Design review of a minibinder against the cysteine protease Prp

The target was Prp, a ribosomal processing cysteine protease from Eubacteriales. The sequence used, which may represent one domain of the protein, was: MKQSTHNLRIVFARREGRIYGFVVTGHAGYGEEGEDIVCSAVSSAVQLVCNTVTDFFNADADAAVGENRIELRLNSSDDPSEKLLEAFRDHMEYIQAKYPGVKVETREA

The site was a largely helical surface of mixed nonpolar and polar character. The starting binder, a helical design of 92 residues, was: SKEADEIIIFAALPQLYGKIKKLVEDDEEHKEEMKKFEELIDKHFEDQKKQHPEIYKKAGVTVEDIKKMSDKEKKKLIKKLQKKYGVDLPEQ

Co-folded model of the target and the binder:
């Protein structure tokens, strides 16, 4: 059974013009677990962003990585992390324009 | 098409890495820690090779190879992939 044209959804959280987090959810509705290389590559990119925020910038942030869900949330302002999150959102919107299996949203708090 | 998906992913992922690297290089607080950043990147990609080997097998070009390329070499690769798969890819 095949569902939906969207394999991955990324929702960024924004407040007062600043991105402070995101949630990535994947491939709900596939009938079989498989090797979805698009989802795997995006997941890899998401994890790189999380690791840079938490392990290099050392931001006060919570990150959670699960099989079908990745989330990151800044608990306090961190300028380099916020710049990274903005660039990441712009990049994912670019991917969405070329690959409709990825959906990107930004929600204002 | 799966071939188009692969080419978009591989073009997009190295571009994201390049953007992150530039943000670190431009940040006054962290630019002196580029060795530490490159070590984090190397570990990340080693871990990803183990988790997602199909990314690296199908594209024929690894992310590690791309991050070592000059901007000219990256543009040449993008053009090669566009021609091979018949898709329009963005350039830096």
């Amino acid at each position: 059974m095949k569902q939906s044209t969207h394999n991955l959804r990324i929702v960024f959280a924004r407040r007062e013009g600043r991105i402070y987090g995101f949630v990535v959810t994947g491939h709900a509705g596939y009938g079989e677990e498989g090797e979805d290389i698009v989802c795997s590559a995006v997941s890899s990119a998401v994890q790189l962003v999380c690791n840079t925020v938490t392990d290099f910038f050392n931001a006060d942030a919570d990150a959670a990585v699960g099989e079908n869900r990745i989330e990151l949330r800044l608990n306090s302002s961190d300028d380099p992390s916020e710049k990274l999150l903005e660039a990441f959102r712009d990049h994912m919107e670019y991917i969405q324009a070329k690959y409709p299996g990825v959906k990107v949203e930004t929600r204002e708090a | 098409s799966k071939e188009a998906d692969e080419i978009i992913i591989f073009a997009a992922l190295p571009q994201l890495y390049g953007k992150i690297k530039k943000l670190v290089e431009d940040d006054e607080e962290h630019k002196e820690e580029m060795k530490k950043f490159e070590e984090l990147i190397d570990k990340h990609f080693e871990d990803q090779k183990k988790q997602h080997p199909e990314i690296y097998k199908k594209a024929g070009v690894t992310v590690e190879d791309i991050k070592k390329m000059s901007d000219k070499e990256k543009k040449k690769l993008i053009k090669k992939l566009q021609k091979k798969y018949g898709v329009d890819l963005p350039e830096q």

Binder helix 1 ran from the target's Ile37, Val38 and Tyr99, past Ala45 and His91, to Leu84, Phe56 and Phe57. Helix 2 lay against the target's Phe56, Asn51, Leu48, Gln47 and Ser44. At each step, a script made replacements in the current lead, the best design up to that point. All structures and binding outcomes were computed, and none was checked by experiment.

The first step, Ile9Leu with Leu23Ile, was predicted to boost binding. Leu9 kept the isoleucine's contacts with the target's Val38 and Ala41, gave up Ile37, and reached Ile95 and Tyr99. Ile23 added the target's Pro80 to Lys83 and Leu84. Both replacements changed branching without changing size, so a better nonpolar fit may have outweighed the loss of hydrogen bonds from binder Ala12 and Lys19 to the target's His91. Both were carried forward.

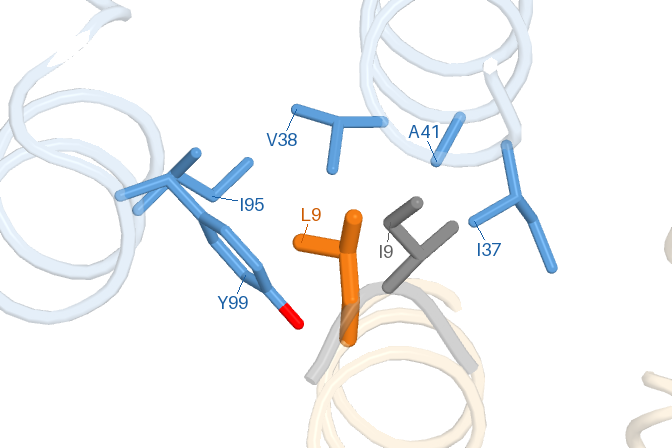
Ile9Leu is shown with the old side chain in gray, the new one in orange, and the target's Ile37, Val38, Ala41, Ile95 and Tyr99 in blue. The close-ups each come from a single predicted structure, whose polar contacts are dashed; only those that persist from model to model count as bonds in the text.

With Ile20Thr, Phe45Tyr and Ile55Lys, the design ranked far lower than the current lead and was dropped. The model could not place it reliably, leaving only the old contacts as a guide. Ile20 had rested against the target's Leu48 and Leu84, and Ile55 against its Ile37 and Ser40, while Phe45 had no consistent partner. Making these isoleucines polar plausibly removed useful hydrophobic packing.

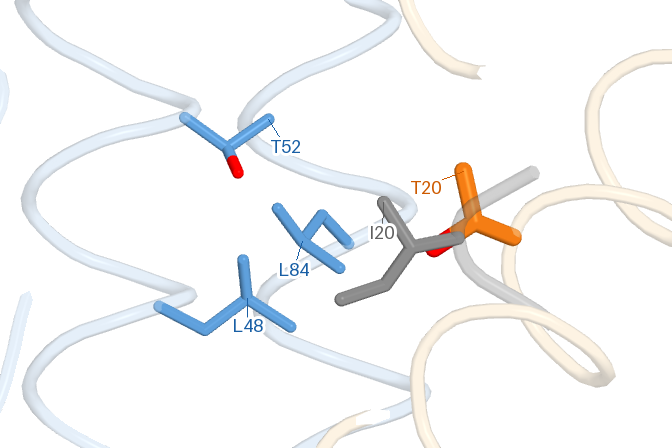
Ile20Thr is shown with the target's Leu48, Thr52 and Leu84.

Ile8Arg, His44Phe and Glu91Pro together were predicted to make the design bind more tightly. Ile8 had only grazed the target's Tyr94, whereas Arg8 lay against Tyr94, Lys98 and Tyr99 and hydrogen-bonded to Tyr99. Phe44 gave up the histidine's hydrogen bonds to the target's Ser44 but still covered Ser44, Gln47 and Leu48, where a nonpolar ring may have suited the leucine better. Pro91 met the target's Tyr94, and binder Asp88 gained a salt bridge to the target's Lys98. The credit could not be divided, and all three entered the current lead.

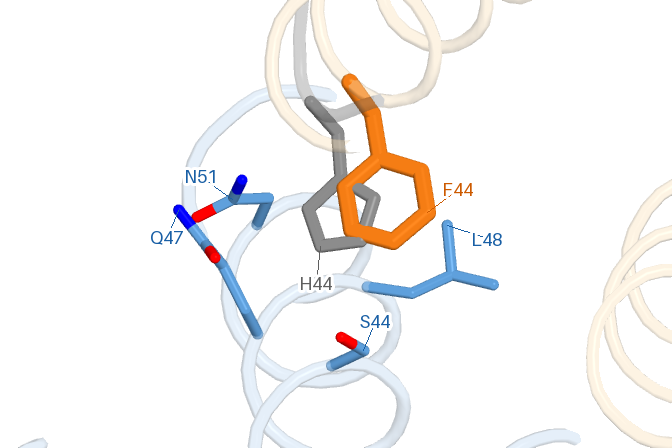
His44Phe appears beside the target's Ser44, Gln47, Leu48 and Asn51.

The next step combined Ala12Met, Leu16Gln and Phe44Tyr, and was far less likely to bind, by the model. No dependable complex emerged. Ala12 had touched the target's Tyr94, Phe44 had covered the patch around its Leu48, and Leu16 had sat among its Ala45, Leu48, Ala87 and His91. Burying a polar amide in that mostly nonpolar pocket was one plausible cost, although the other replacements could have contributed. The current lead stood.

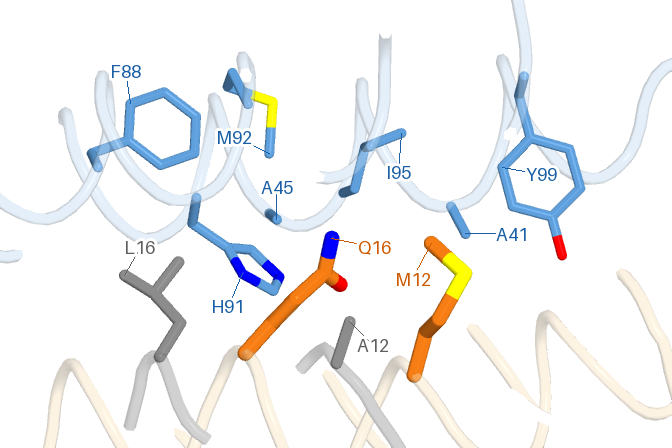
Leu16Gln and Ala12Met are drawn with target residues including Ala41, Ala45, Phe88, His91 and Ile95.

Leu16Gln, Glu33Met and Phe37Glu were predicted to diminish binding sharply, and were discarded. The binder's position was again uncertain. Glu33 and Phe37 had both leaned on the target's Phe56, so this step put a charge where aromatic rings had met, besides making position 16 polar. Either change could have been costly.

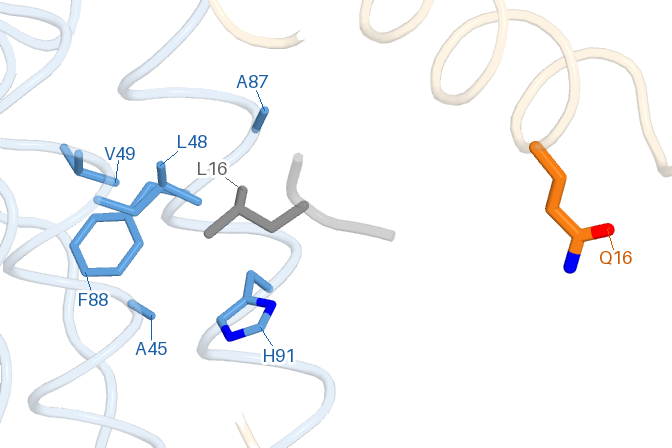
Leu16Gln, overlaid on the earlier design's pose, is shown with the target's Ala45, Leu48, Val49, Ala87, Phe88 and His91.

A variant carrying Leu16Ile, Phe37Asp and His52Ile ranked far lower and was set aside. It had no trustworthy modeled arrangement from which to read new contacts. His52 had only brushed the target's Ser40 and Ser44, so suspicion fell more on the acid replacing Phe37 beside the target's Phe56, and on the altered branching at binder position 16.

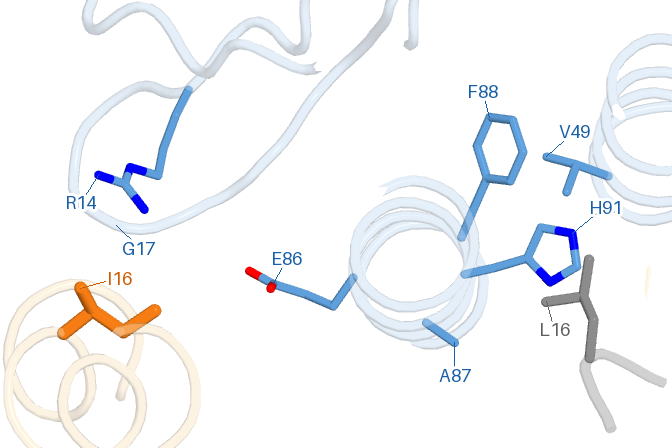
Leu16Ile is superimposed on the earlier design's pose, near target residues including Val49, Ala87, Phe88 and His91.

Glu6Phe with Tyr17Trp was expected to give a weaker binder. Phe6 settled against the target's Ile37, which the glutamate had hardly reached, while Trp17, like the tyrosine, only skimmed the target's Leu48. Binder Leu9 and Phe10 also gained contacts, so the interface did not explain the decline. Neither replacement was kept.

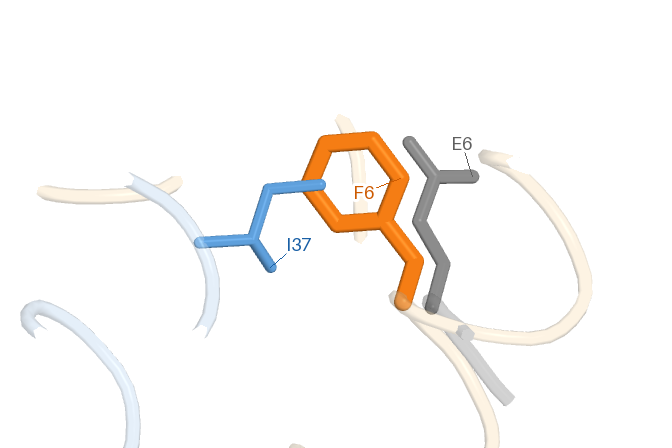
Glu6Phe is shown next to the target's Ile37.

After Asp5Met, Arg8Met and Leu16Ile, the design was predicted to bind more weakly. Both methionines touched the target's Tyr99, but the hydrogen bonds that Asp5 and Arg8 had made to it were gone, as was the reach of position 8 to the target's Tyr94 and Lys98. Ile16 retained the target's His91 but lost Ala45, Leu48 and Ala87, suggesting that a side chain branched close to the backbone filled this pocket less well. The current lead was unchanged.

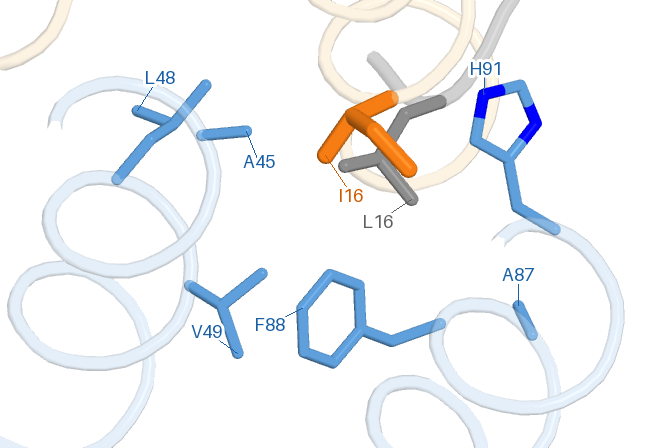
Leu16Ile is drawn among the target's Ala45, Leu48, Val49, Ala87, Phe88 and His91.

Asp5His, Glu33Leu, Phe44Asn and Pro90Lys left the design much less likely to bind, by the model, and were not retained. His5 still engaged the target's Tyr99, and Leu33 its Phe56. The smaller, polar Asn44 kept the target's Leu48 but lost Ser44 and Gln47, and Lys90 lost the proline's contact with the target's Tyr94. The binder's Arg8 hydrogen bond and Asp88 salt bridge also disappeared, so the damage may have been spread over separate patches.

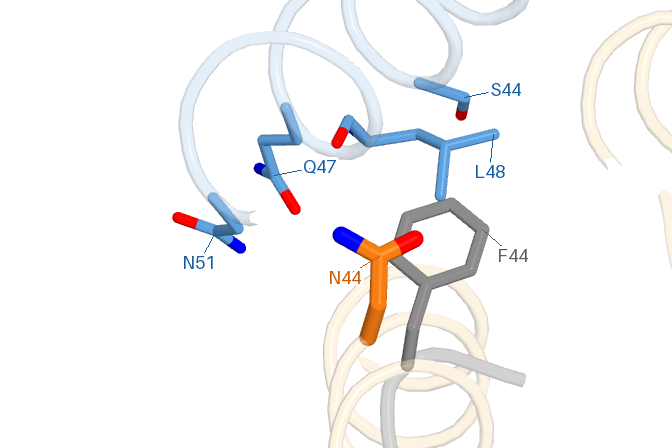
Phe44Asn appears with the target's Ser44, Gln47, Leu48 and Asn51.

The pair Leu13Arg and Tyr17Glu was predicted to diminish binding greatly. Leu13 had fitted against the target's Ser44 and Ala45, but Arg13 left them and made only a glancing contact with the target's His91. Position 17 remained at the fringe of the target's Leu48. A long, charged side chain probably suited the small, uncharged residues opposite position 13 poorly, and the pair was dropped.

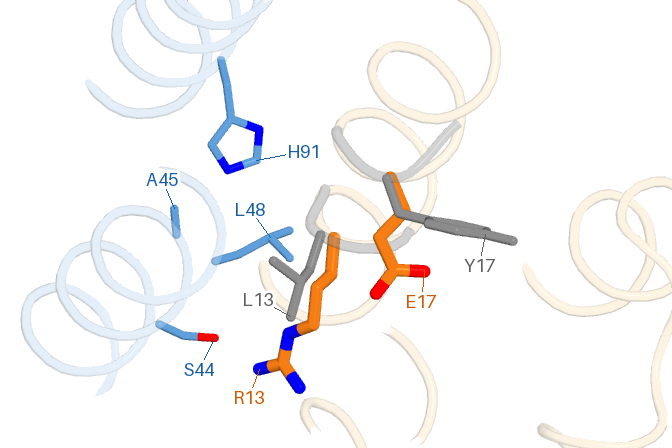
Leu13Arg and Tyr17Glu are shown with the target's Ser44, Ala45, Leu48 and His91.

Leu16Ala, Glu33Asp and Leu89Ile ranked far below the current lead, which stayed in place. Ala16 touched the target's His91 but no longer reached Ala45, Leu48 or Ala87, presumably leaving the pocket underfilled. Asp33 preserved the contact with the target's Phe56, while Ile89 lost a faint one with its Tyr94. The hydrogen bonds from binder Asp5 and Arg8 to the target's Tyr99 were lost as well.

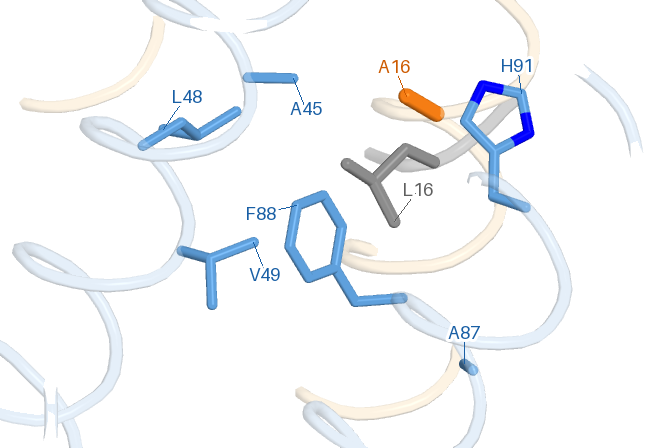
Leu16Ala is seen against the target's Ala45, Leu48, Val49, Ala87, Phe88 and His91.

The step that made Lys2Arg, Ala12Met, Lys21Arg and Asp26Glu was expected to yield a stronger binder. Unlike the lysine, Arg2 engaged the target, hydrogen-bonding to the backbone of Glu35 and lying against Ile37. Met12 extended the alanine's contact with the target's Tyr94 to His91 and Ile95, as a flexible nonpolar chain can. Positions 21 and 26 had no lasting target contact before or after, making Arg2 and Met12 the likelier contributors, though neither was tested alone. All four joined the current lead, which suggested that Met12 had not been the main problem when combined with Gln16 and Tyr44.

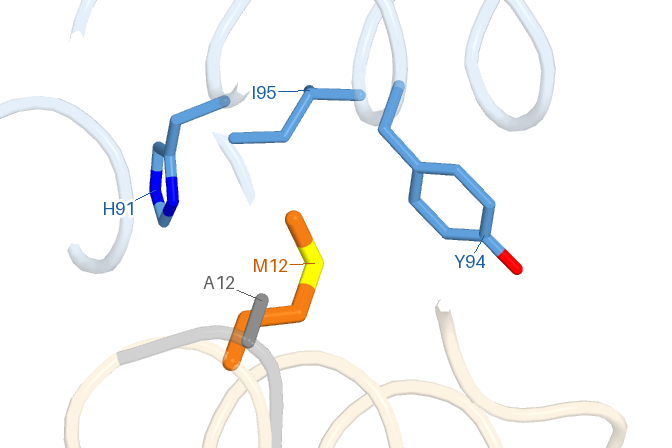
Ala12Met is shown beside the target's His91, Tyr94 and Ile95.

Leu9Phe and Met12Asn gave a design predicted to bind more weakly, and neither was adopted. Phe9 kept the target's Ala41 and gained Ser40, but lost Ile37, Val38 and Tyr99, as though the ring could not fit where leucine had. The shorter, polar Asn12 held the target's His91 and Tyr94 but lost Ile95. Binder Arg2 traded its hydrogen bond to the target's Glu35 backbone for a salt bridge, and binder Asp5 and Arg8 stopped hydrogen-bonding to the target's Tyr99.

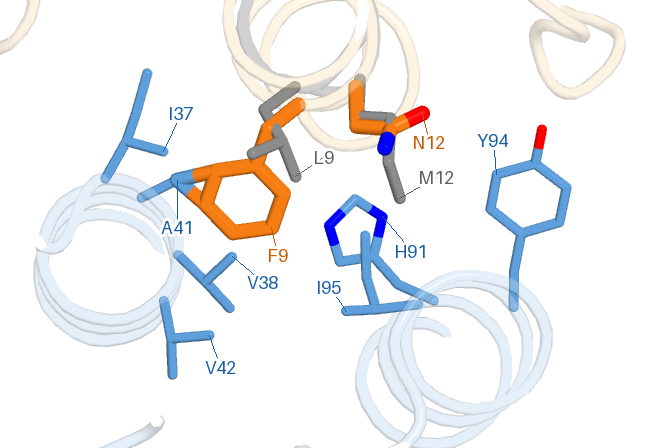
Leu9Phe and Met12Asn appear with target residues including Ile37, Val38, Ala41, His91, Tyr94 and Ile95.

By the model, Arg8Val, Leu13Phe and Phe44His made binding less likely. Val8 touched the target's Tyr99 without the arginine's hydrogen bond. Phe13 added the target's Ala41 to Ser44 and Ala45, but binder Met12 and Leu16 lost contacts, perhaps because the ring crowded them. His44 recovered a hydrogen bond to the target's Ser44 while losing Gln47. The current lead was retained.

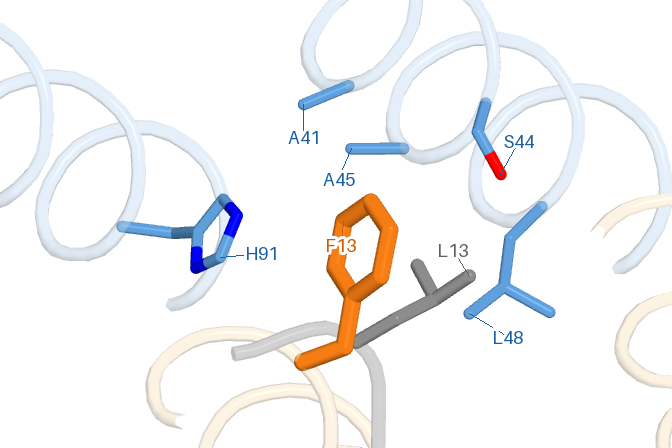
Leu13Phe is drawn with the target's Ala41, Ser44, Ala45, Leu48 and His91.

With Val24Tyr, Asp27Ser and Lys36Met, the design was expected to be a much weaker binder and was not kept. Tyr24 held the target's Phe56 but lost Phe57, and Met36 lost the lysine's contact with that same Phe56. Ser27 removed a negative charge near the target's Asp79, yet nearly let go of its Pro80. Binder Leu16 also slipped from the target's Ala45 and Phe88, so the bulky tyrosine may have disturbed the seating of helix 1.

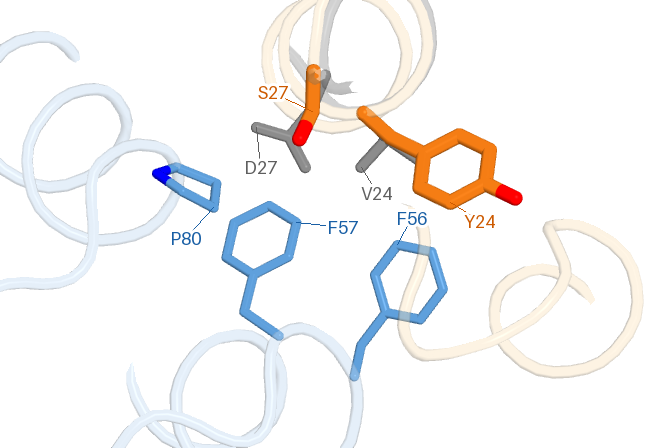
Val24Tyr and Asp27Ser are shown near the target's Phe56, Phe57 and Pro80.

His30Leu with Lys58Ala ranked about level with the current lead. Leu30 kept the target's Phe56 and Phe57 and added Pro80, while position 58 had no regular target partner in either form. Elsewhere, binder Met12 moved from the target's His91 and Tyr94 to Ala41 and Ala45, and binder Arg2 lost its hydrogen bond. Gains and losses may have canceled, and the replacements were not carried forward.

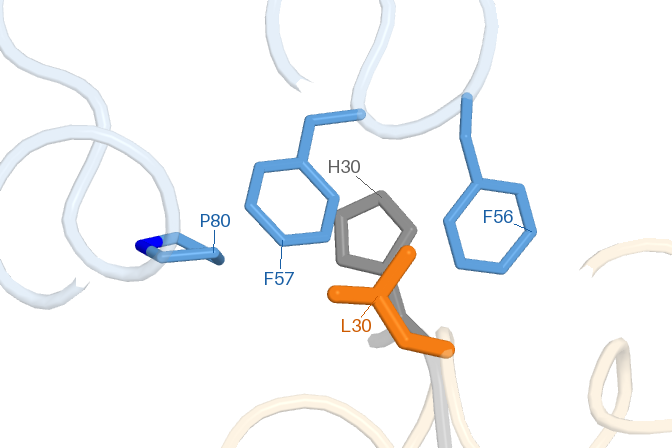
His30Leu appears alongside the target's Phe56, Phe57 and Pro80.

Leu13Met, Phe37Pro, Asp88Glu and Leu89Ala were predicted to diminish binding severely and were rejected. Met13 added the target's Leu48, Pro37 still touched its Phe56, and Glu88 formed a salt bridge with its Lys98 and took over the backbone hydrogen bond to Tyr94 from binder position 89. However, the binder shifted on the target, and its Arg2, Glu6 and Leu9 lost contacts. Proline lacks the backbone hydrogen that a helix needs, so distortion of helix 2 was a plausible cause.

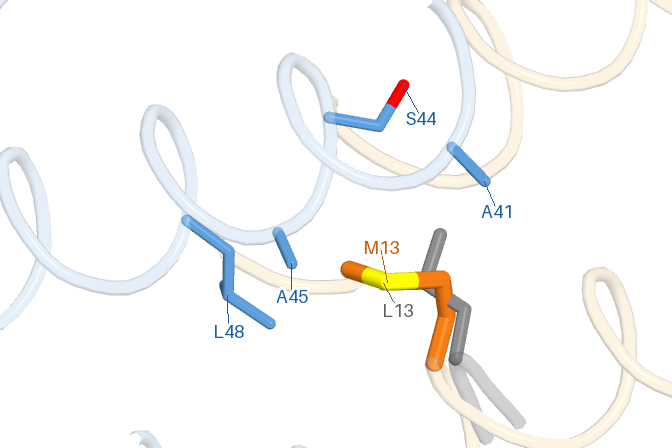
Leu13Met is shown with the target's Ala41, Ser44, Ala45 and Leu48.

The best design overall carried Lys2Arg, Ile8Arg, Ile9Leu, Ala12Met, Lys21Arg, Leu23Ile, Asp26Glu, His44Phe and Glu91Pro. It ranked far higher than the start, and its interface was modeled with confidence. Its sequence was: SREADEIRLFAMLPQLYGKIRKIVEEDEEHKEEMKKFEELIDKFFEDQKKQHPEIYKKAGVTVEDIKKMSDKEKKKLIKKLQKKYGVDLPPQ

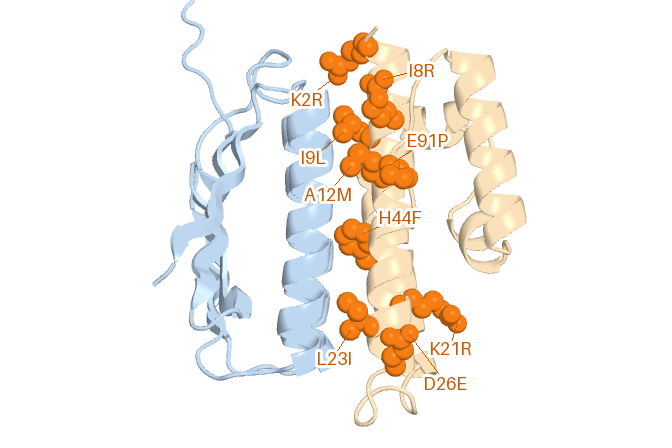
The whole final complex is shown with the target in pale blue, the binder in pale orange, and side chains that differ from the start as orange spheres.

Because replacements always came in groups, the preferences at single positions remained inferences. The predictions favored a stripe of medium-sized nonpolar side chains along binder helix 1: Leu9 against the target's Val38 and Ala41, Met12 against its His91, Tyr94 and Ile95, Leu13 over its Ser44 and Ala45, and Leu16 among its Ala45, Leu48, Phe88 and His91. Binder Ile20, Ile23 and Val24 continued the stripe toward the target's Leu84, Phe56 and Phe57. On helix 2, the favored residues were aromatic, with Phe37 on the target's Phe56 and Phe44 on its Gln47 and Leu48. Polar side chains were favored where they had partners, with Arg2 reaching the target's Glu35 backbone and Asp5 and Arg8 hydrogen-bonding to its Tyr99.

The predictions disfavored every variant that replaced binder Leu13, Leu16 or Phe37, even conservatively. They also argued against polar or charged residues in the nonpolar stripe, large rings at binder positions 9, 13 and 24, a more polar residue at 44, and proline within helix 2. Added contacts alone did not ensure a higher rank, and the favored designs extended the interface while keeping its nonpolar center seated.